# Substitutions in a nanobody designed against RidA

The target was the enamine deaminase RidA (YjgF/YER057c/UK114 family) from Pseudomonadota.

Target sequence: MSEFMVNFIAFNESRDTCQMVLVEGPWDGDIEDHLRGLQDRMFGCLNAALDGQLAAQFPEAKGLNVLIRIDCYDVPRDEVEAFFGRFTDGIAAMSDYSAAGSPYVCQFLFEISFDTVADA

Starting nanobody, numbered sequentially along the chain: QVQLVESGGGMVQPGGSLRLSCAASGFTVSDYPMSWVRRAPGKGPEWVSTISSDGAYPSYADSVKGRFTISRDNAKNTLYLQMNSLKPEDTALYYCAREPDDYFRGDKRHWGQGTQVTVSS

Folding the sequences together gives this model.
């Protein structure tokens, strides 16, 4: 969904988690520009989930876990993993992005994958 | 045993159409989000399209929007990609993928072996 800067939304089989999926790559050009864009997209997802925009478009998501999932296709792995670690550590330290008491989000979860077809 | 078998690839001139199929076995295709991913010569893989498990929300990469349509036939347990207005840059090995359902239990993406699409005059 372009409004949330996500590529797609998915629900797991048990219906306890709404996955906001960001597809990254292939990347060309300046890595730092791509990382800033990814950061903006991730904050956009957090904000959309907490302010009720996600639940307004997908009522089934209200009150579920929200997984911010990054699927990486041909990106610099070491740099992106380092960014992901810094981002998730930073979010854990910020009360503004806590799901505690939210009517929209049970908890935030984060996952990143570099699982390419070349590994298949 | 999860198995995904793609077919329907081939050679086509620019502007042409192809329909790819992905026959699934070992699981029910409507229980999982399903994707198409392609790999052009000398390049890394590129996500093309995903359809949600309930079929309600197809999604597409910007490069293929308006030209490609993802769909499925639950009775045949088969995923499809209809590709219209094909361009040389669509030349790639196209893979079908079953998206993981539960990352917290170590579920992972499962891939087929791919079907080749070549667009050239």

All structures and outcomes described here are computed predictions that have not been checked by experiment.

Design 1. P33S+Y57V+R109M changed all three binding loops of the starting nanobody, the first baseline. P33 had rested against target A10 and Y57 against target F58, while R109 formed a salt bridge with target D71 near the like-charged R69. Predicted binding was weaker, and the substitutions were dropped. The variant could not be placed reliably on the target, and no single change could be blamed.

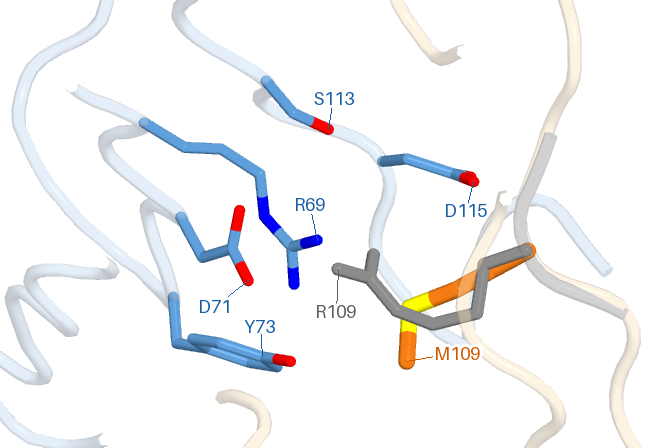
R109M overlaid on the baseline pose near target R69, D71 and D115, with the old side chain gray, the new one orange and target residues blue. Throughout, dashed lines are the polar contacts of just the one model drawn; the text counts only contacts that most of the models share.

Design 2. F104Y added a hydroxyl to a CDR3 ring that lay against target L109. Predicted affinity rose sharply, making this the baseline. The tyrosine touched target L67 and E111 as well as L109, and the backbone of binder D101 gained a hydrogen bond to target Q19. A ring with a polar tip may have suited this mix of greasy and charged neighbors.

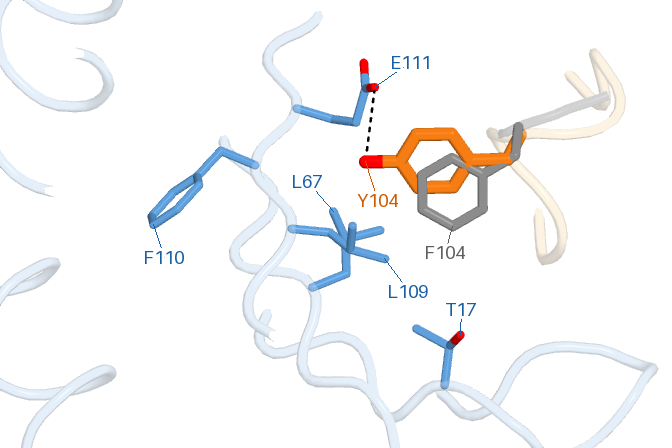
F104Y beside target L67, L109 and E111.

Design 3. D54G+D101R+Y103R removed two negative charges and added two positive ones. D54 in CDR2 had been near the acidic target residue E60. In CDR3, D101 touched target N12 and the acidic E13, and Y103 leaned on target R69 and E111. The design came out ahead in the prediction, and all three substitutions were kept. G54 made no lasting contact, but R101 formed a salt bridge with target E13. R103 paired with target D71, E111 and D115 and hydrogen-bonded to S113. Better charge matching with an acidic surface was the likely reason, though this design could not apportion the credit.

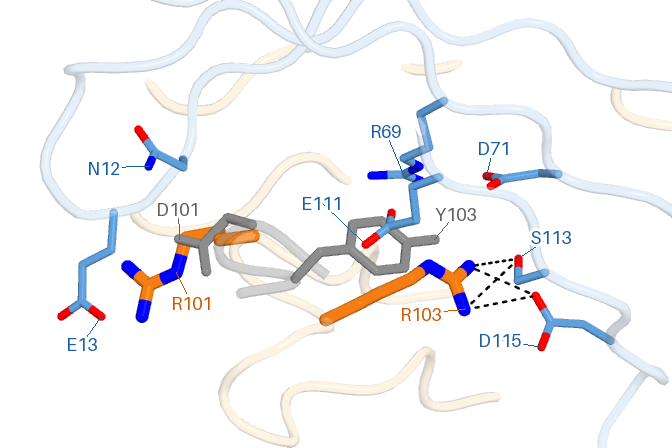
Y103R and D101R among target E13, R69, D71, E111 and D115.

Design 4. T50S+D102Y+R109S altered CDR2 and CDR3. T50 had touched target F8, D102 had hydrogen-bonded to target N12 and the E13 backbone, and R109 had paired with target D71 and D115. Predicted affinity fell steeply, so the baseline stood. No dependable model of the complex emerged. Losing the arginine's salt bridges was a plausible cause, but either of the other changes could have mattered.

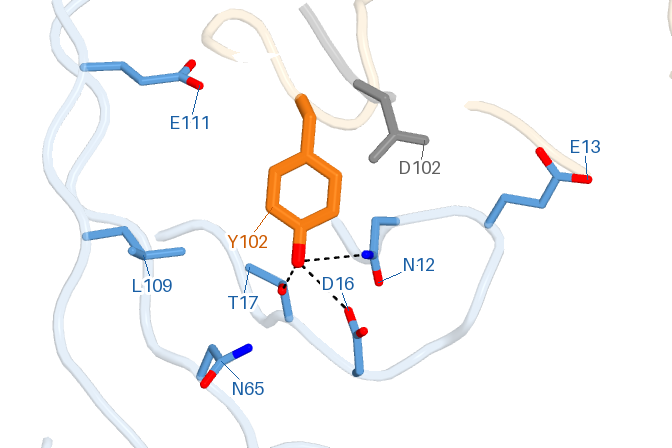
D102Y with target N12, E13, D16 and T17.

Design 5. S53N lengthened a CDR2 residue that only grazed target R15. The change was expected to enhance affinity and joined the baseline. The asparagine settled against target F11 and hydrogen-bonded to its backbone, while binder D102 lost its bond to target N12. The amide probably reached a backbone partner that serine was too short to use.

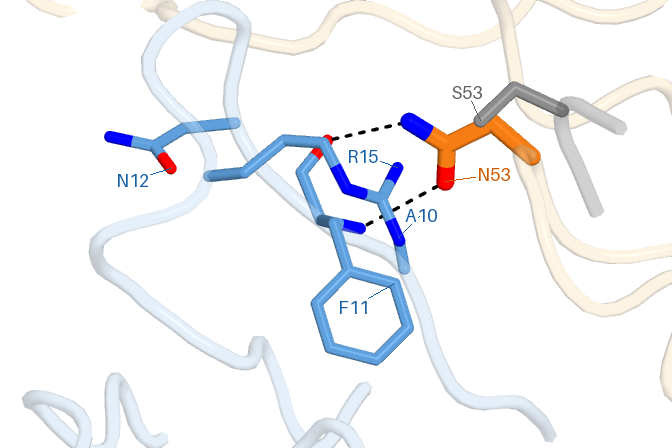
S53N near target A10, F11, N12 and R15.

Design 6. S52V replaced the neighboring CDR2 serine, which had only marginal contact with target I9. It came out behind in the prediction and was set aside. Valine packed against target F11, while binder R103 lost its salt bridge with target D115. A side chain unable to form hydrogen bonds may have been a poor match for this stretch of target strand.

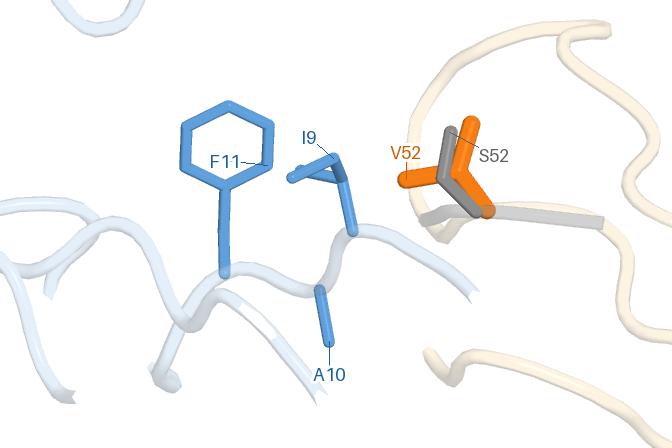
S52V next to target I9, A10 and F11.

Design 7. S52N put an amide in place of the same serine at the fringe of target I9. Predicted binding was stronger, and the substitution was carried forward. N52 hydrogen-bonded to the I9 backbone, and binder framework residue W111 gained contact with target A118. Together with the valine result, this suggested that a bond to the strand's backbone was worth more here than added nonpolar contact.

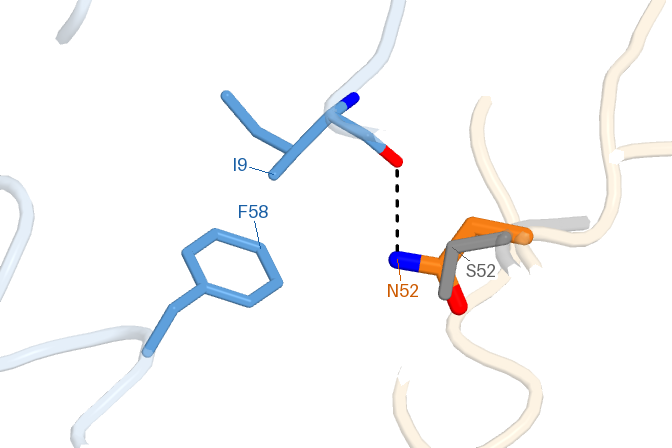
S52N with target I9 and F58.

Design 8. R101Y exchanged the CDR3 arginine that touched target N12 and paired with E13 for a neutral aromatic residue. A large fall in predicted affinity followed, and arginine stayed. Tyrosine still touched both target residues but could not form the salt bridge, and binder N53 lost its hold on target F11 and R15. Packing alone apparently could not replace the charge.

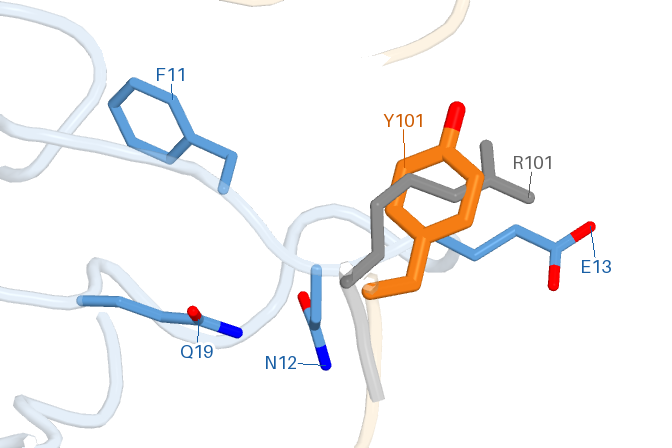
R101Y among target F11, N12, E13 and Q19.

Design 9. R101D returned the starting aspartate to that position, again replacing the partner of target E13. The variant came out far behind in the prediction and was not kept. The salt bridge gave way to two neighboring negative charges, and the backbone bond to target Q19 disappeared. With both a neutral and an acidic replacement faring badly, positive charge seemed to be what position 101 needed.

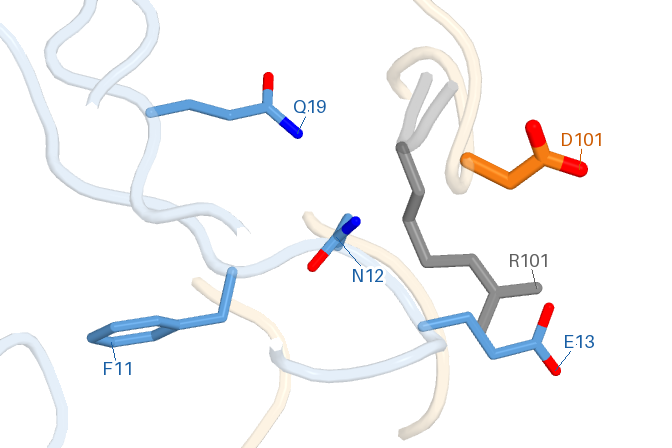
R101D among target F11, N12, E13 and Q19.

Design 10. Y57L replaced a CDR2 tyrosine that lay against target F58 and hydrogen-bonded to target Q57. This was expected to reduce affinity, leaving the baseline unchanged. Leucine preserved the F58 contact but not the hydrogen bond. Tyrosine's advantage probably lay in offering both a packing surface and a polar tip.

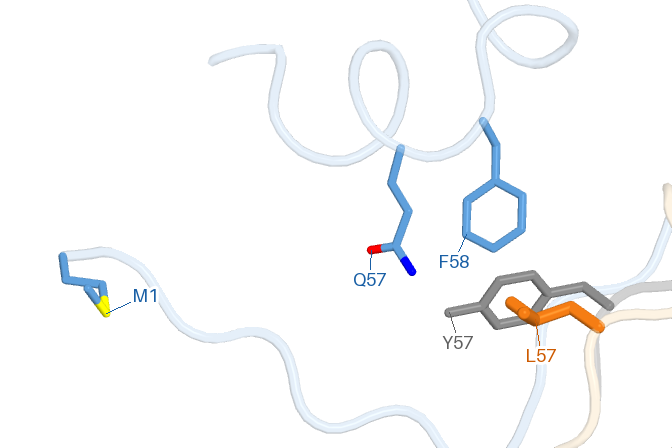
Y57L beside target M1, Q57 and F58.

Design 11. P58G changed a CDR2 proline that had no persistent contact with the target. Predicted binding weakened, so proline was retained. Glycine made no lasting contact either, but binder N52 and S59 lost their hydrogen bonds to the target backbone at I9 and N7. Proline restricts the chain whereas glycine loosens it, so P58 may have held those residues in position.

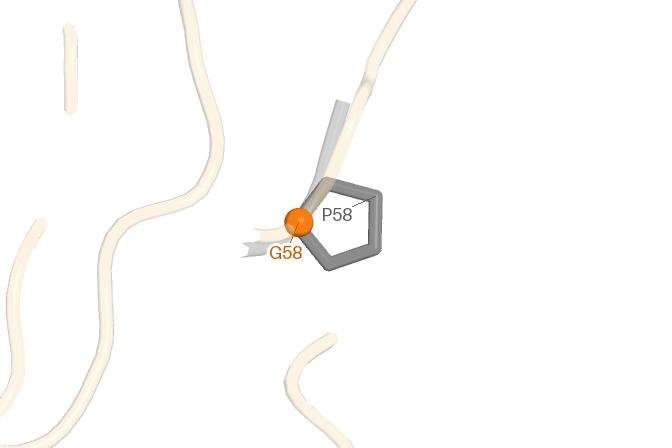
P58G, with no target residue near enough to be drawn.

Design 12. Y104H put a smaller ring at a CDR3 position that by then only brushed target E111. Predicted affinity was essentially unchanged, and the baseline kept tyrosine. Histidine made the same faint contact. The packing seen in design 2 had faded as other substitutions accumulated, which may explain why either polar ring now served.

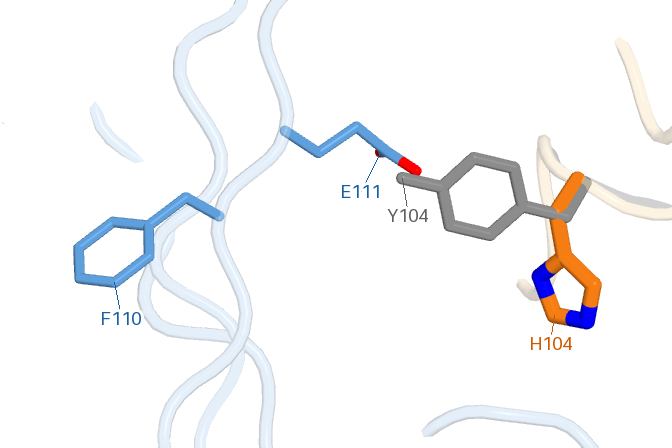
Y104H near target F110 and E111.

Design 13. P100E introduced an acid at a CDR3 proline whose backbone hydrogen-bonded to target R69. Predicted binding was much weaker, and the change was discarded. Despite their opposite charges, the glutamate hardly met R69. The backbone bond was gone, as was the salt bridge from binder R103 to target D115. Proline had probably maintained a loop shape that supported both.

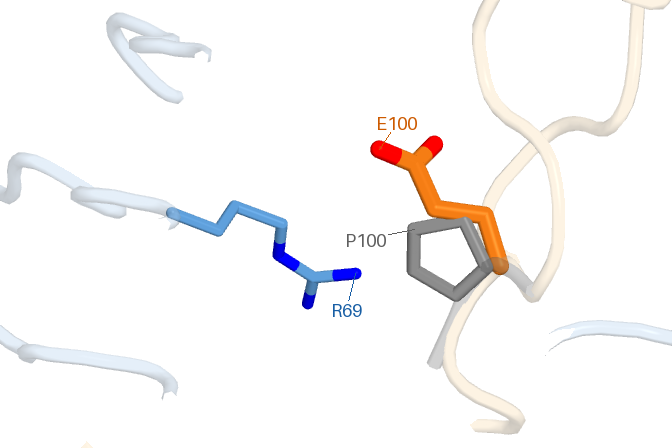
P100E with target R69.

Design 14. E99F replaced a CDR3 glutamate that touched target F8 and formed a salt bridge with target R69, close to the acidic D71. Affinity fell markedly in the prediction, so glutamate remained. Phenylalanine packed against target F8, V21 and R69, but the salt bridge was lost, along with the links from binder P100 to R69 and from binder R103 to D71. The charge pair likely helped organize this part of the loop in a way that extra bulk could not.

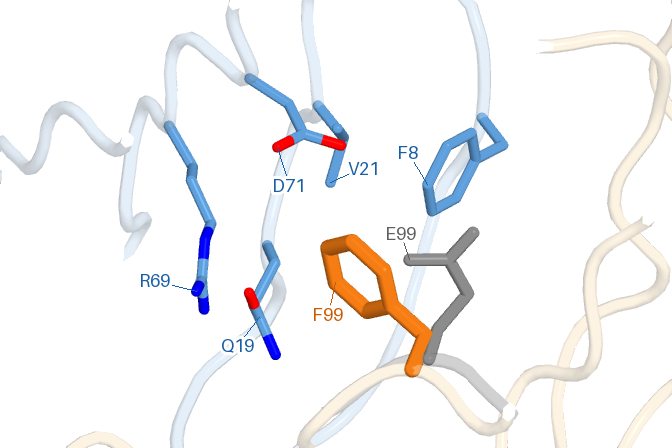
E99F among target F8, V21, R69 and D71.

Design 15. N52Y+N53M+R109F put more hydrophobic side chains at three polar positions. The CDR2 asparagines had bonded to the target backbone at I9 and F11, while R109 in CDR3 paired with target D71 and D115 and hydrogen-bonded to Y73. The combination was expected to reduce affinity greatly and was not adopted. Its position on the target was too uncertain to read contacts from. Removing several polar anchors probably hurt, though their separate costs remained unknown.

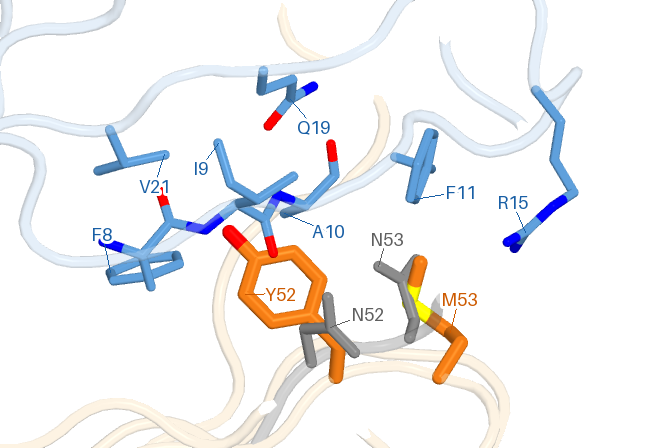
N52Y and N53M overlaid on the baseline pose near target F8, I9, F11 and R15.

The best overall was design 7, which carried S52N+S53N+D54G+D101R+Y103R+F104Y. It came out far ahead of the starting nanobody in the prediction, with a confidently modelled interface.

Final sequence: QVQLVESGGGMVQPGGSLRLSCAASGFTVSDYPMSWVRRAPGKGPEWVSTINNGGAYPSYADSVKGRFTISRDNAKNTLYLQMNSLKPEDTALYYCAREPRDRYRGDKRHWGQGTQVTVSS

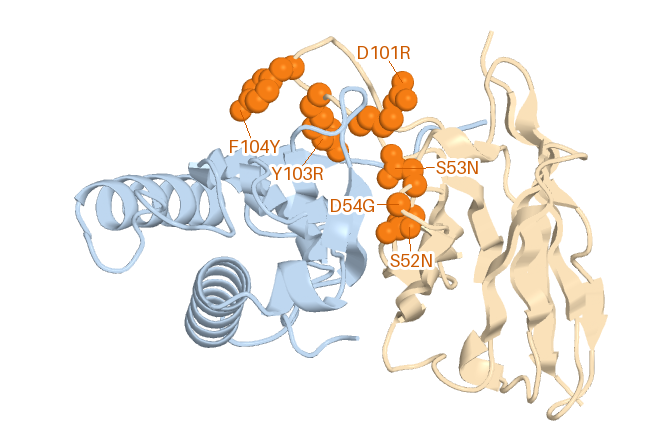
The final complex, with the target pale blue, the nanobody pale orange and side chains that differ from the start as orange spheres.

Against this target, the predictions favored a CDR3 with charges matched residue by residue. Arginines at binder positions 101, 103 and 109 faced the target acids E13, D71, E111 and D115, while glutamate at 99 met target R69. Single substitutions supported R101 and E99 directly, whereas positions 103 and 109 changed only alongside others. At 104, tyrosine was preferred to phenylalanine, and histidine later did about as well.

In CDR2, the predictions favored asparagines at 52 and 53 to bond with the target backbone, and tyrosine at 57 to meet target Q57 and F58. Prolines at binder positions 58 and 100 appeared to support the loop shapes. Framework residues P45, W47, Y95 and W111, never varied, supplied packing around target F8, Y73 and V117. The changes to avoid, by these predictions, were an acid at binder position 101, the loss of either loop proline, and trading salt bridges or hydrogen bonds for hydrophobic contact alone.